# Mutations in a nanobody designed against a DUF86 domain-containing protein

Target, a bacterial DUF86 domain-containing protein: MPDLEIIEKRIASFIEDLQNLKKYQNVTAEDIKKDKDILWILERGIYLLIQNLLDMLAHIVSADFNEKWDSYSDINEILVKHSMITEEDKMVLNQMAGFRNRLSHEYLSLDTNVLINIINNRLTDFSKFLLIIKNYCNL

Starting nanobody, numbered sequentially along the chain: QWQLVESGGGLVQAGGSLRLSCTASGFTFRSYDMGWYRQTAGNEREWVAFISSTGSTNYADSVKGRFTISRDNAKNTVYLQMNSLKPEDTAVYYCAALDIQRVRTSWGQGTPVTVSS

The predicted pose of the binder on its target:
């Protein structure tokens, strides 16, 4: 059984960070060129969203599925095996994990087109996974 | 070898239509988000349309209601149907594959579109 107090605290932080990122929807490459602080905000905000999401999922796997894992890719595979997510959901989560890893191993100068795409077109993925977690935990 | 190749550009009168195609080779097309961008001389590339790996779409305000992006994963092809074309749509149009996992954009060579008044 997952620790619901930990999950609820992480959900609250996740919602706050997601709402803060939504303020930057419709961001352009020109906006970032004119104000590099936007780049910092967006990179850090997306990093925190992904890390929080993956950590909540890892906690659920560890608490409820009793399977060994070494990486977030393992976590995502286990979630498919237990029918919590689909194969398409796994692909999205693996993309997120890869994006977070690039932020950890590279300095802040990433391909801004990908960052802009996430902010303008993919934030609903985070809302979808939040709903999956809340439904699983009856929250 | 990894490639994106655009086609379907050309000269068209205002009010006319064109359909652009972009065919990908050398990668797993269905897992990528795809986009169309356009560029005029002396300006930066402008985003035009987006389609996710799962089929969700979005458009720049300047083209909403006139342009439609679609994809055919069996043919590794993304399309841009451009209707009610205006002289302001004159640009070189670029297909882009957006790799979220590797944080990389890959571009085609571009296909020019000229809309005469």

All structures here are computer models, and the binding effects are predicted from them rather than measured.

1. Q: The binder's Asp33, in CDR1, forms a hydrogen bond with target Asn117 and a salt bridge with target Arg122. What does tryptophan in place of Asp33 do?

A: It is predicted to destabilize the complex greatly. No reliable binding arrangement emerges, plausibly because the bulky, neutral ring cannot pair with arginine as the carboxylate does.

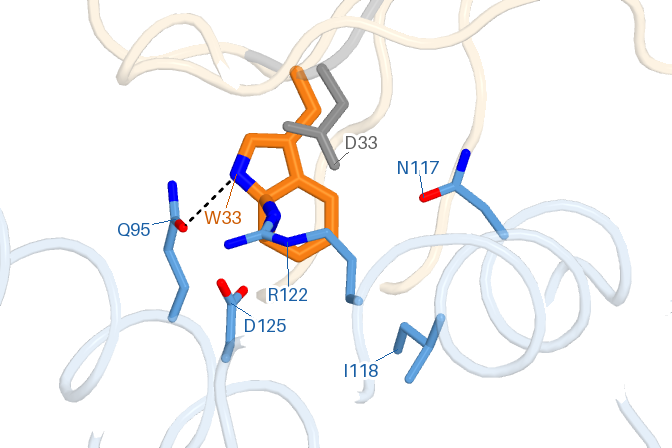
Tryptophan (orange) in place of Asp33 (gray), with target Gln95, Asn117 and Arg122 (blue). Only one of the repeated predictions is pictured each time, with dashes for its possible hydrogen bonds; the discussion ignores those that don't recur across predictions.

2. Q: In CDR3, Arg104 only grazes target Asp111 and Val114. Does lysine in place of Arg104 matter?

A: The mutation is predicted to be harmless but no help, so the starting design remains the current lead. Lysine is just as peripheral, which probably explains the tolerance, though binder Val103 gains contact with target Asp111.

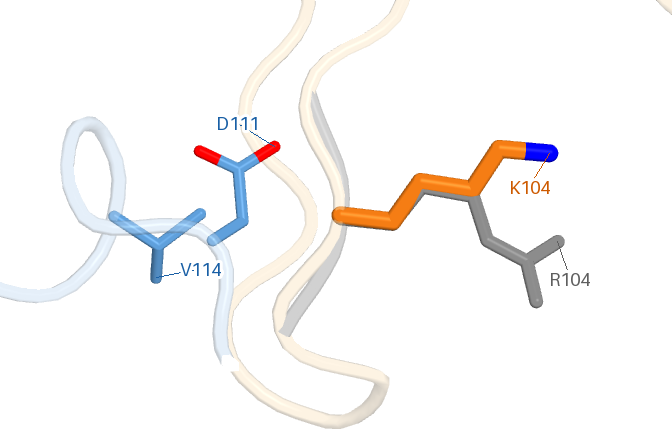
Lysine in place of Arg104, with target Asp111 and Val114.

3. Q: The binder's Arg102, in CDR3, lightly brushes the target's own Arg102. How does glycine in place of binder Arg102 fare?

A: This design is expected to be a far weaker binder, and its placement is uncertain. So faint a contact does not explain the loss; glycine may make the loop too flexible.

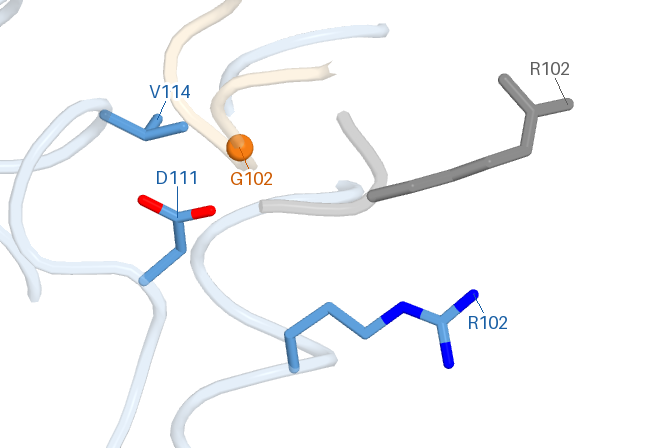
Glycine in place of binder Arg102, overlaid on the earlier design's pose, with target Arg102, Asp111 and Val114.

4. Q: Leu98 in CDR3 rests against target Asn113, Val114 and Asn117. What follows from valine in place of Leu98?

A: Predicted binding is about the same, and the mutation is not kept. The shorter valine holds Val114 and Asn117 but leaves Asn113, while binder Ile100 picks up target Ile118, perhaps compensating.

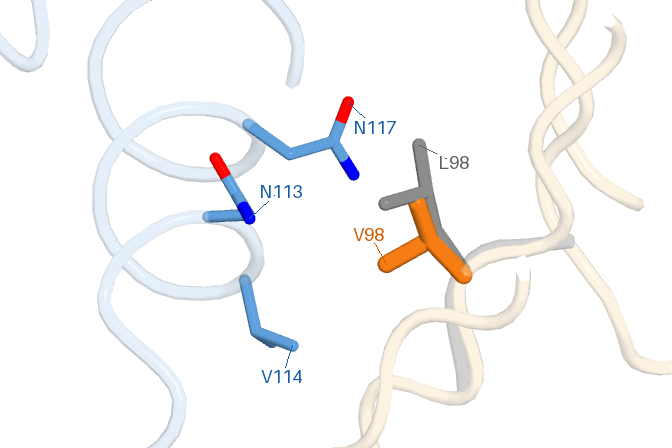
Valine in place of Leu98, with target Asn113, Val114 and Asn117.

5. Q: Gln101 in CDR3 lies against target Gln95. What is the effect of phenylalanine in place of Gln101?

A: It is expected to hurt badly. The ring still meets Gln95, and binder Ile100 gains target Ile118. However, binder Ser31 loses its backbone hydrogen bond to Gln95, and binder Val103 leaves target Val114, suggesting that the bulk displaces neighbouring loops.

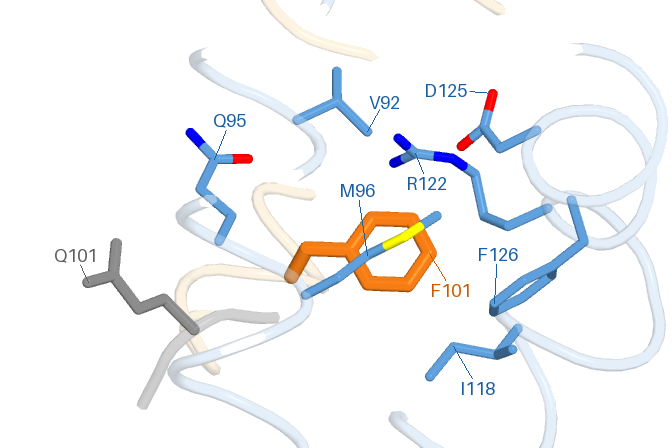
Phenylalanine in place of Gln101, with target Gln95, Met96, Ile118 and Phe126.

6. Q: Val103 in CDR3 nestles among target Phe99, Arg102, Leu110 and Val114. What happens with lysine in place of Val103?

A: The mutation is predicted to be very harmful, leaving no dependable model of the complex. A positive charge probably suits neither this largely nonpolar patch nor its arginine.

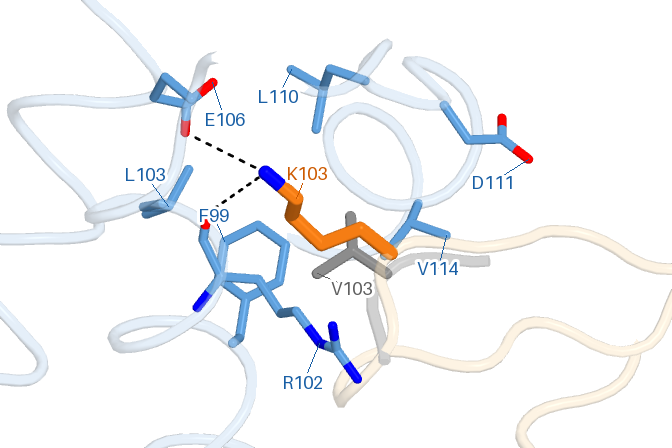
Lysine in place of Val103, with target Phe99, Arg102, Leu110 and Val114.

7. Q: Binder Leu98 contacts target Asn113, Val114 and Asn117. What about isoleucine in place of Leu98?

A: This design is expected to be a stronger binder and becomes the current lead. Ile98 keeps Val114 and Asn117, while Asn113 now forms hydrogen bonds with binder Tyr37 and Thr105. Branching nearer the backbone may make room for these bonds, but valine branches there too and brings no gain, so isoleucine's extra carbon probably also matters.

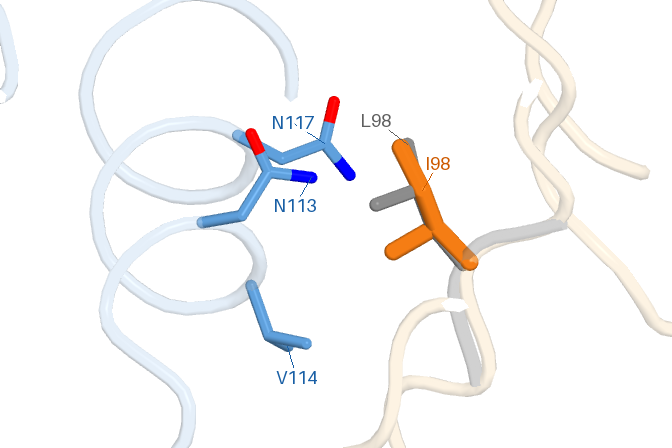
Isoleucine in place of Leu98, with target Asn113, Val114 and Asn117.

8. Q: In the current lead, Gln101 still leans on target Gln95. How does asparagine in place of Gln101 compare?

A: It is expected to hurt. Asparagine only skims target Asn94, Gln95, Gly98, Phe99 and Arg102. It offers the same amide on a shorter stalk, apparently too short to pack well.

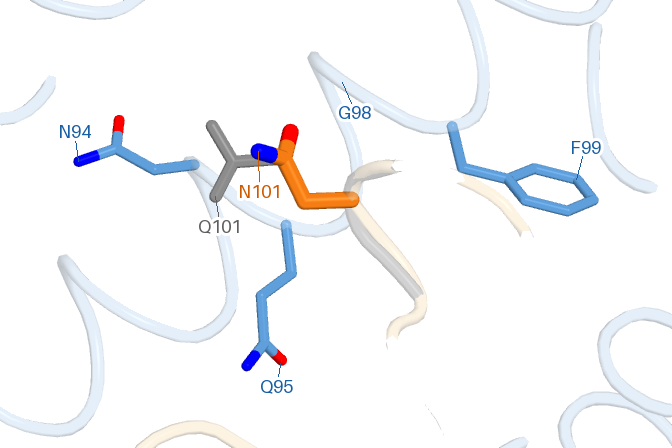
Asparagine in place of Gln101, with target Asn94, Gln95, Gly98 and Phe99.

9. Q: Binder Ile98 sits against target Val114 and Asn117. What does phenylalanine in place of Ile98 bring?

A: A weaker binder is expected. The ring adds contact with target Asn113, but that residue's hydrogen bonds to binder Tyr37 and Thr105 disappear, as does binder Ile100's packing against target Arg122. The larger side chain may crowd the site.

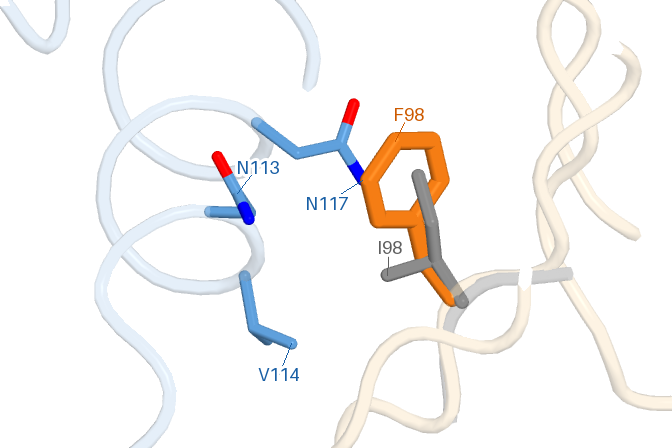
Phenylalanine in place of Ile98, with target Asn113, Val114 and Asn117.

10. Q: Binder Asp33 makes polar links to target Asn117 and Arg122. What results from leucine in place of Asp33?

A: It is predicted to be severely harmful, and the binder cannot be placed with confidence. Leucine roughly resembles aspartate in shape, so the missing charge and hydrogen bonding are the likely cause.

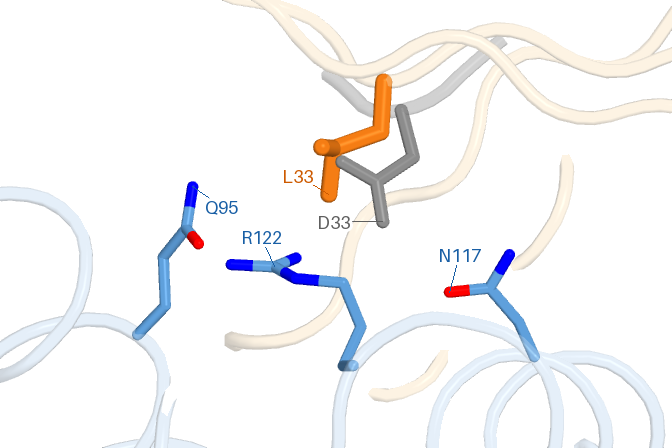
Leucine in place of Asp33, with target Gln95, Asn117 and Arg122.

11. Q: Thr54 in CDR2 touches target Glu88. What is the outcome of arginine in place of Thr54?

A: The mutation is predicted to destabilize the complex sharply. Arginine forms a salt bridge with Glu88 but also approaches the positive target Lys128. Binder Tyr37 and Thr105 lose their hydrogen bonds to target Asn113, and binder Phe50 leaves target Arg122. Repulsion and these losses probably outweigh the new bridge.

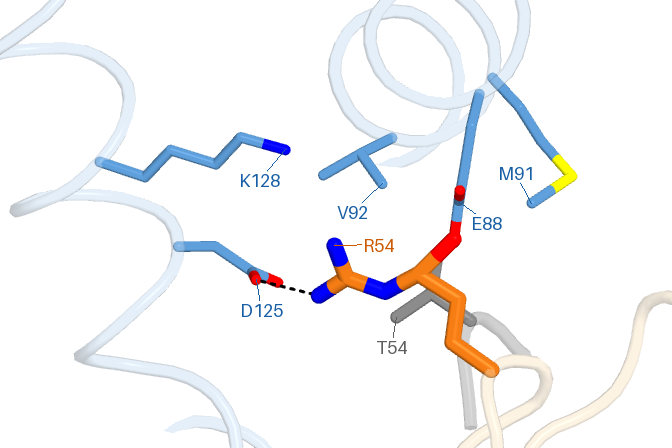
Arginine in place of Thr54, with target Glu88, Asp125 and Lys128.

12. Q: Binder Ile98 covers target Val114 and Asn117. How does the design respond to asparagine in place of Ile98?

A: It is expected to be a much weaker binder. Asparagine makes only glancing contact with target Asn113, Val114 and Asn117, presumably lacking the nonpolar surface that valine, leucine and isoleucine supply.

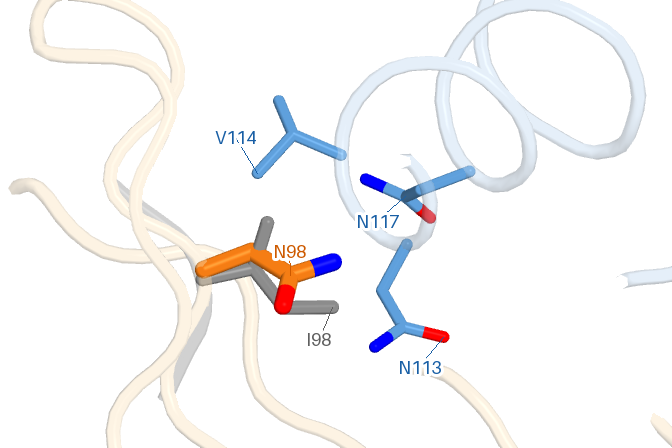
Asparagine in place of Ile98, with target Asn113, Val114 and Asn117.

13. Q: With binder Asp33 engaging target Asn117 and Arg122, what would tyrosine in place of Asp33 do?

A: It is expected to hurt greatly, and no trustworthy arrangement is found. Tyrosine can form hydrogen bonds, but its bulk and lack of charge probably make it a poor substitute.

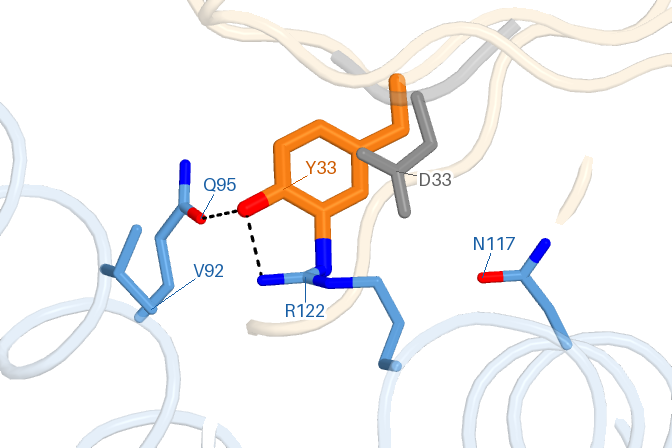
Tyrosine in place of Asp33, with target Val92, Gln95, Asn117 and Arg122.

14. Q: The carboxylate of binder Asp33 links target Asn117 and Arg122. How does glutamate in place of Asp33 perform?

A: This too is predicted to be very harmful. Glutamate keeps both links and packs against Arg122, and binder Glu44 and Asn58 gain contacts. Yet binder Ser31 and Tyr37 lose their hydrogen bonds to target Gln95 and Asn113, respectively, and binder Phe50 parts from Arg122. The extra length seems to shift the interface, so charge alone appears insufficient.

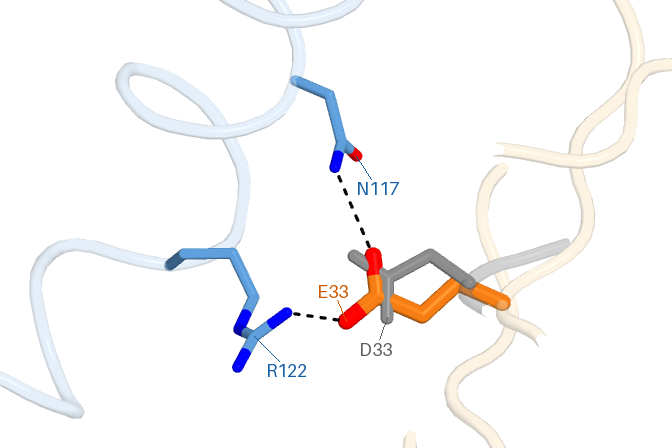
Glutamate in place of Asp33, with target Asn117 and Arg122.

15. Q: Phe50 in CDR2 presses against target Asn117, Asn121 and Arg122. What comes of leucine in place of Phe50?

A: It is predicted to stabilize the complex, and this design becomes the current lead. Leucine retains only Asn121, but in the framework Glu44 packs against target Lys33, and Glu46 meets target Ala29 and hydrogen-bonds to its backbone. Binder Tyr37 and Thr105 lose their bonds to target Asn113, and binder Asn58 its bond to Asn121. The smaller side chain may let the framework settle closer, offsetting those losses.

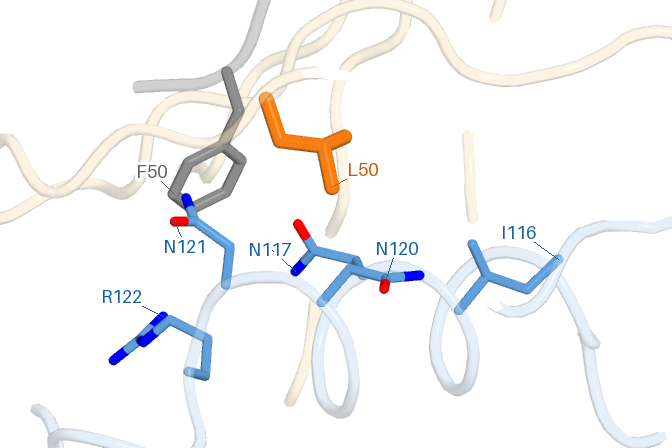
Leucine in place of Phe50, with target Asn117, Asn121 and Arg122.

16. Q: Binder Val103 now contacts target Phe99, Arg102 and Val114. What does tryptophan in place of Val103 change?

A: A far weaker binder is expected. The ring keeps Phe99 and Arg102 and reaches target Leu103, Leu110 and Leu115, but leaves Val114. Binder Ile100 and Gln101 lose their packing against target Gln95, and binder Ser56 its hydrogen bond to target Asn121. Accommodating the ring probably disturbs the wider fit.

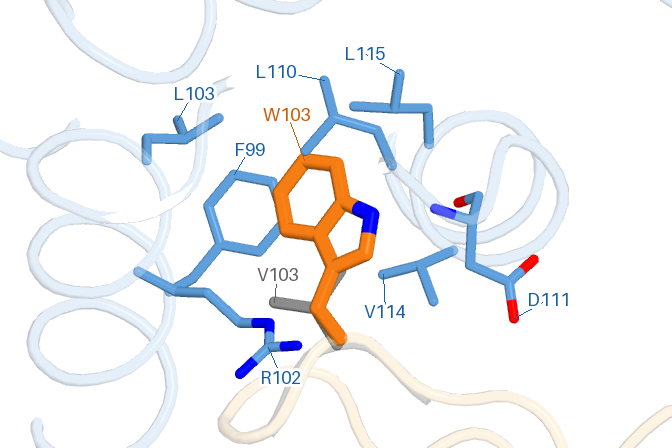
Tryptophan in place of Val103, with target Phe99, Arg102, Leu103, Leu110 and Leu115.

The best design carries isoleucine in place of Leu98 and leucine in place of Phe50. Its interface is modelled with confidence, and it is expected to be a far stronger binder than the starting nanobody.

Final sequence: QWQLVESGGGLVQAGGSLRLSCTASGFTFRSYDMGWYRQTAGNEREWVALISSTGSTNYADSVKGRFTISRDNAKNTVYLQMNSLKPEDTAVYYCAAIDIQRVRTSWGQGTPVTVSS

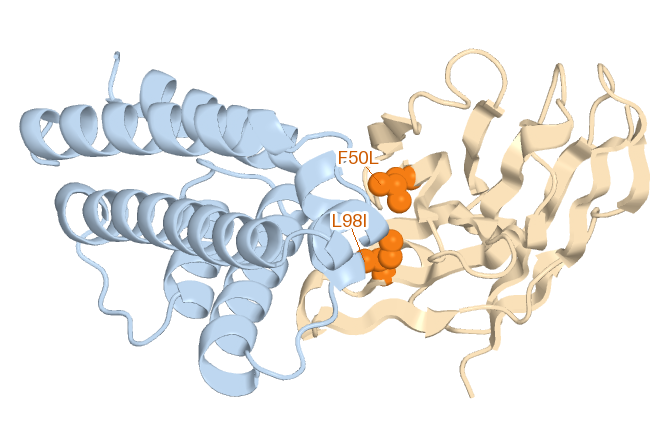
The final complex, with the target pale blue, the binder pale orange, and Leu50 and Ile98 as orange spheres.

For this target, the predictions favor aspartate at binder position 33, whose charge and short reach appear to suit target Asn117 and Arg122. In CDR3 they favor modest nonpolar side chains: Ile98 against target Val114 and Asn117, and Val103 against target Phe99, Arg102 and Val114. They also prefer Gln101 beside target Gln95, and leucine over phenylalanine at position 50, beside target Asn121. Binder Ser31, Ile100, Thr105 and framework residues Glu44, Glu46 and Trp47 add modelled contacts, though no mutation tests them.

The predictions disfavor aromatic rings at binder positions 33, 98, 101 and 103, asparagine at 98 or 101, positive charge at 54 or 103, and glycine at 102. A new local contact is not in itself expected to help, particularly when it costs contacts elsewhere.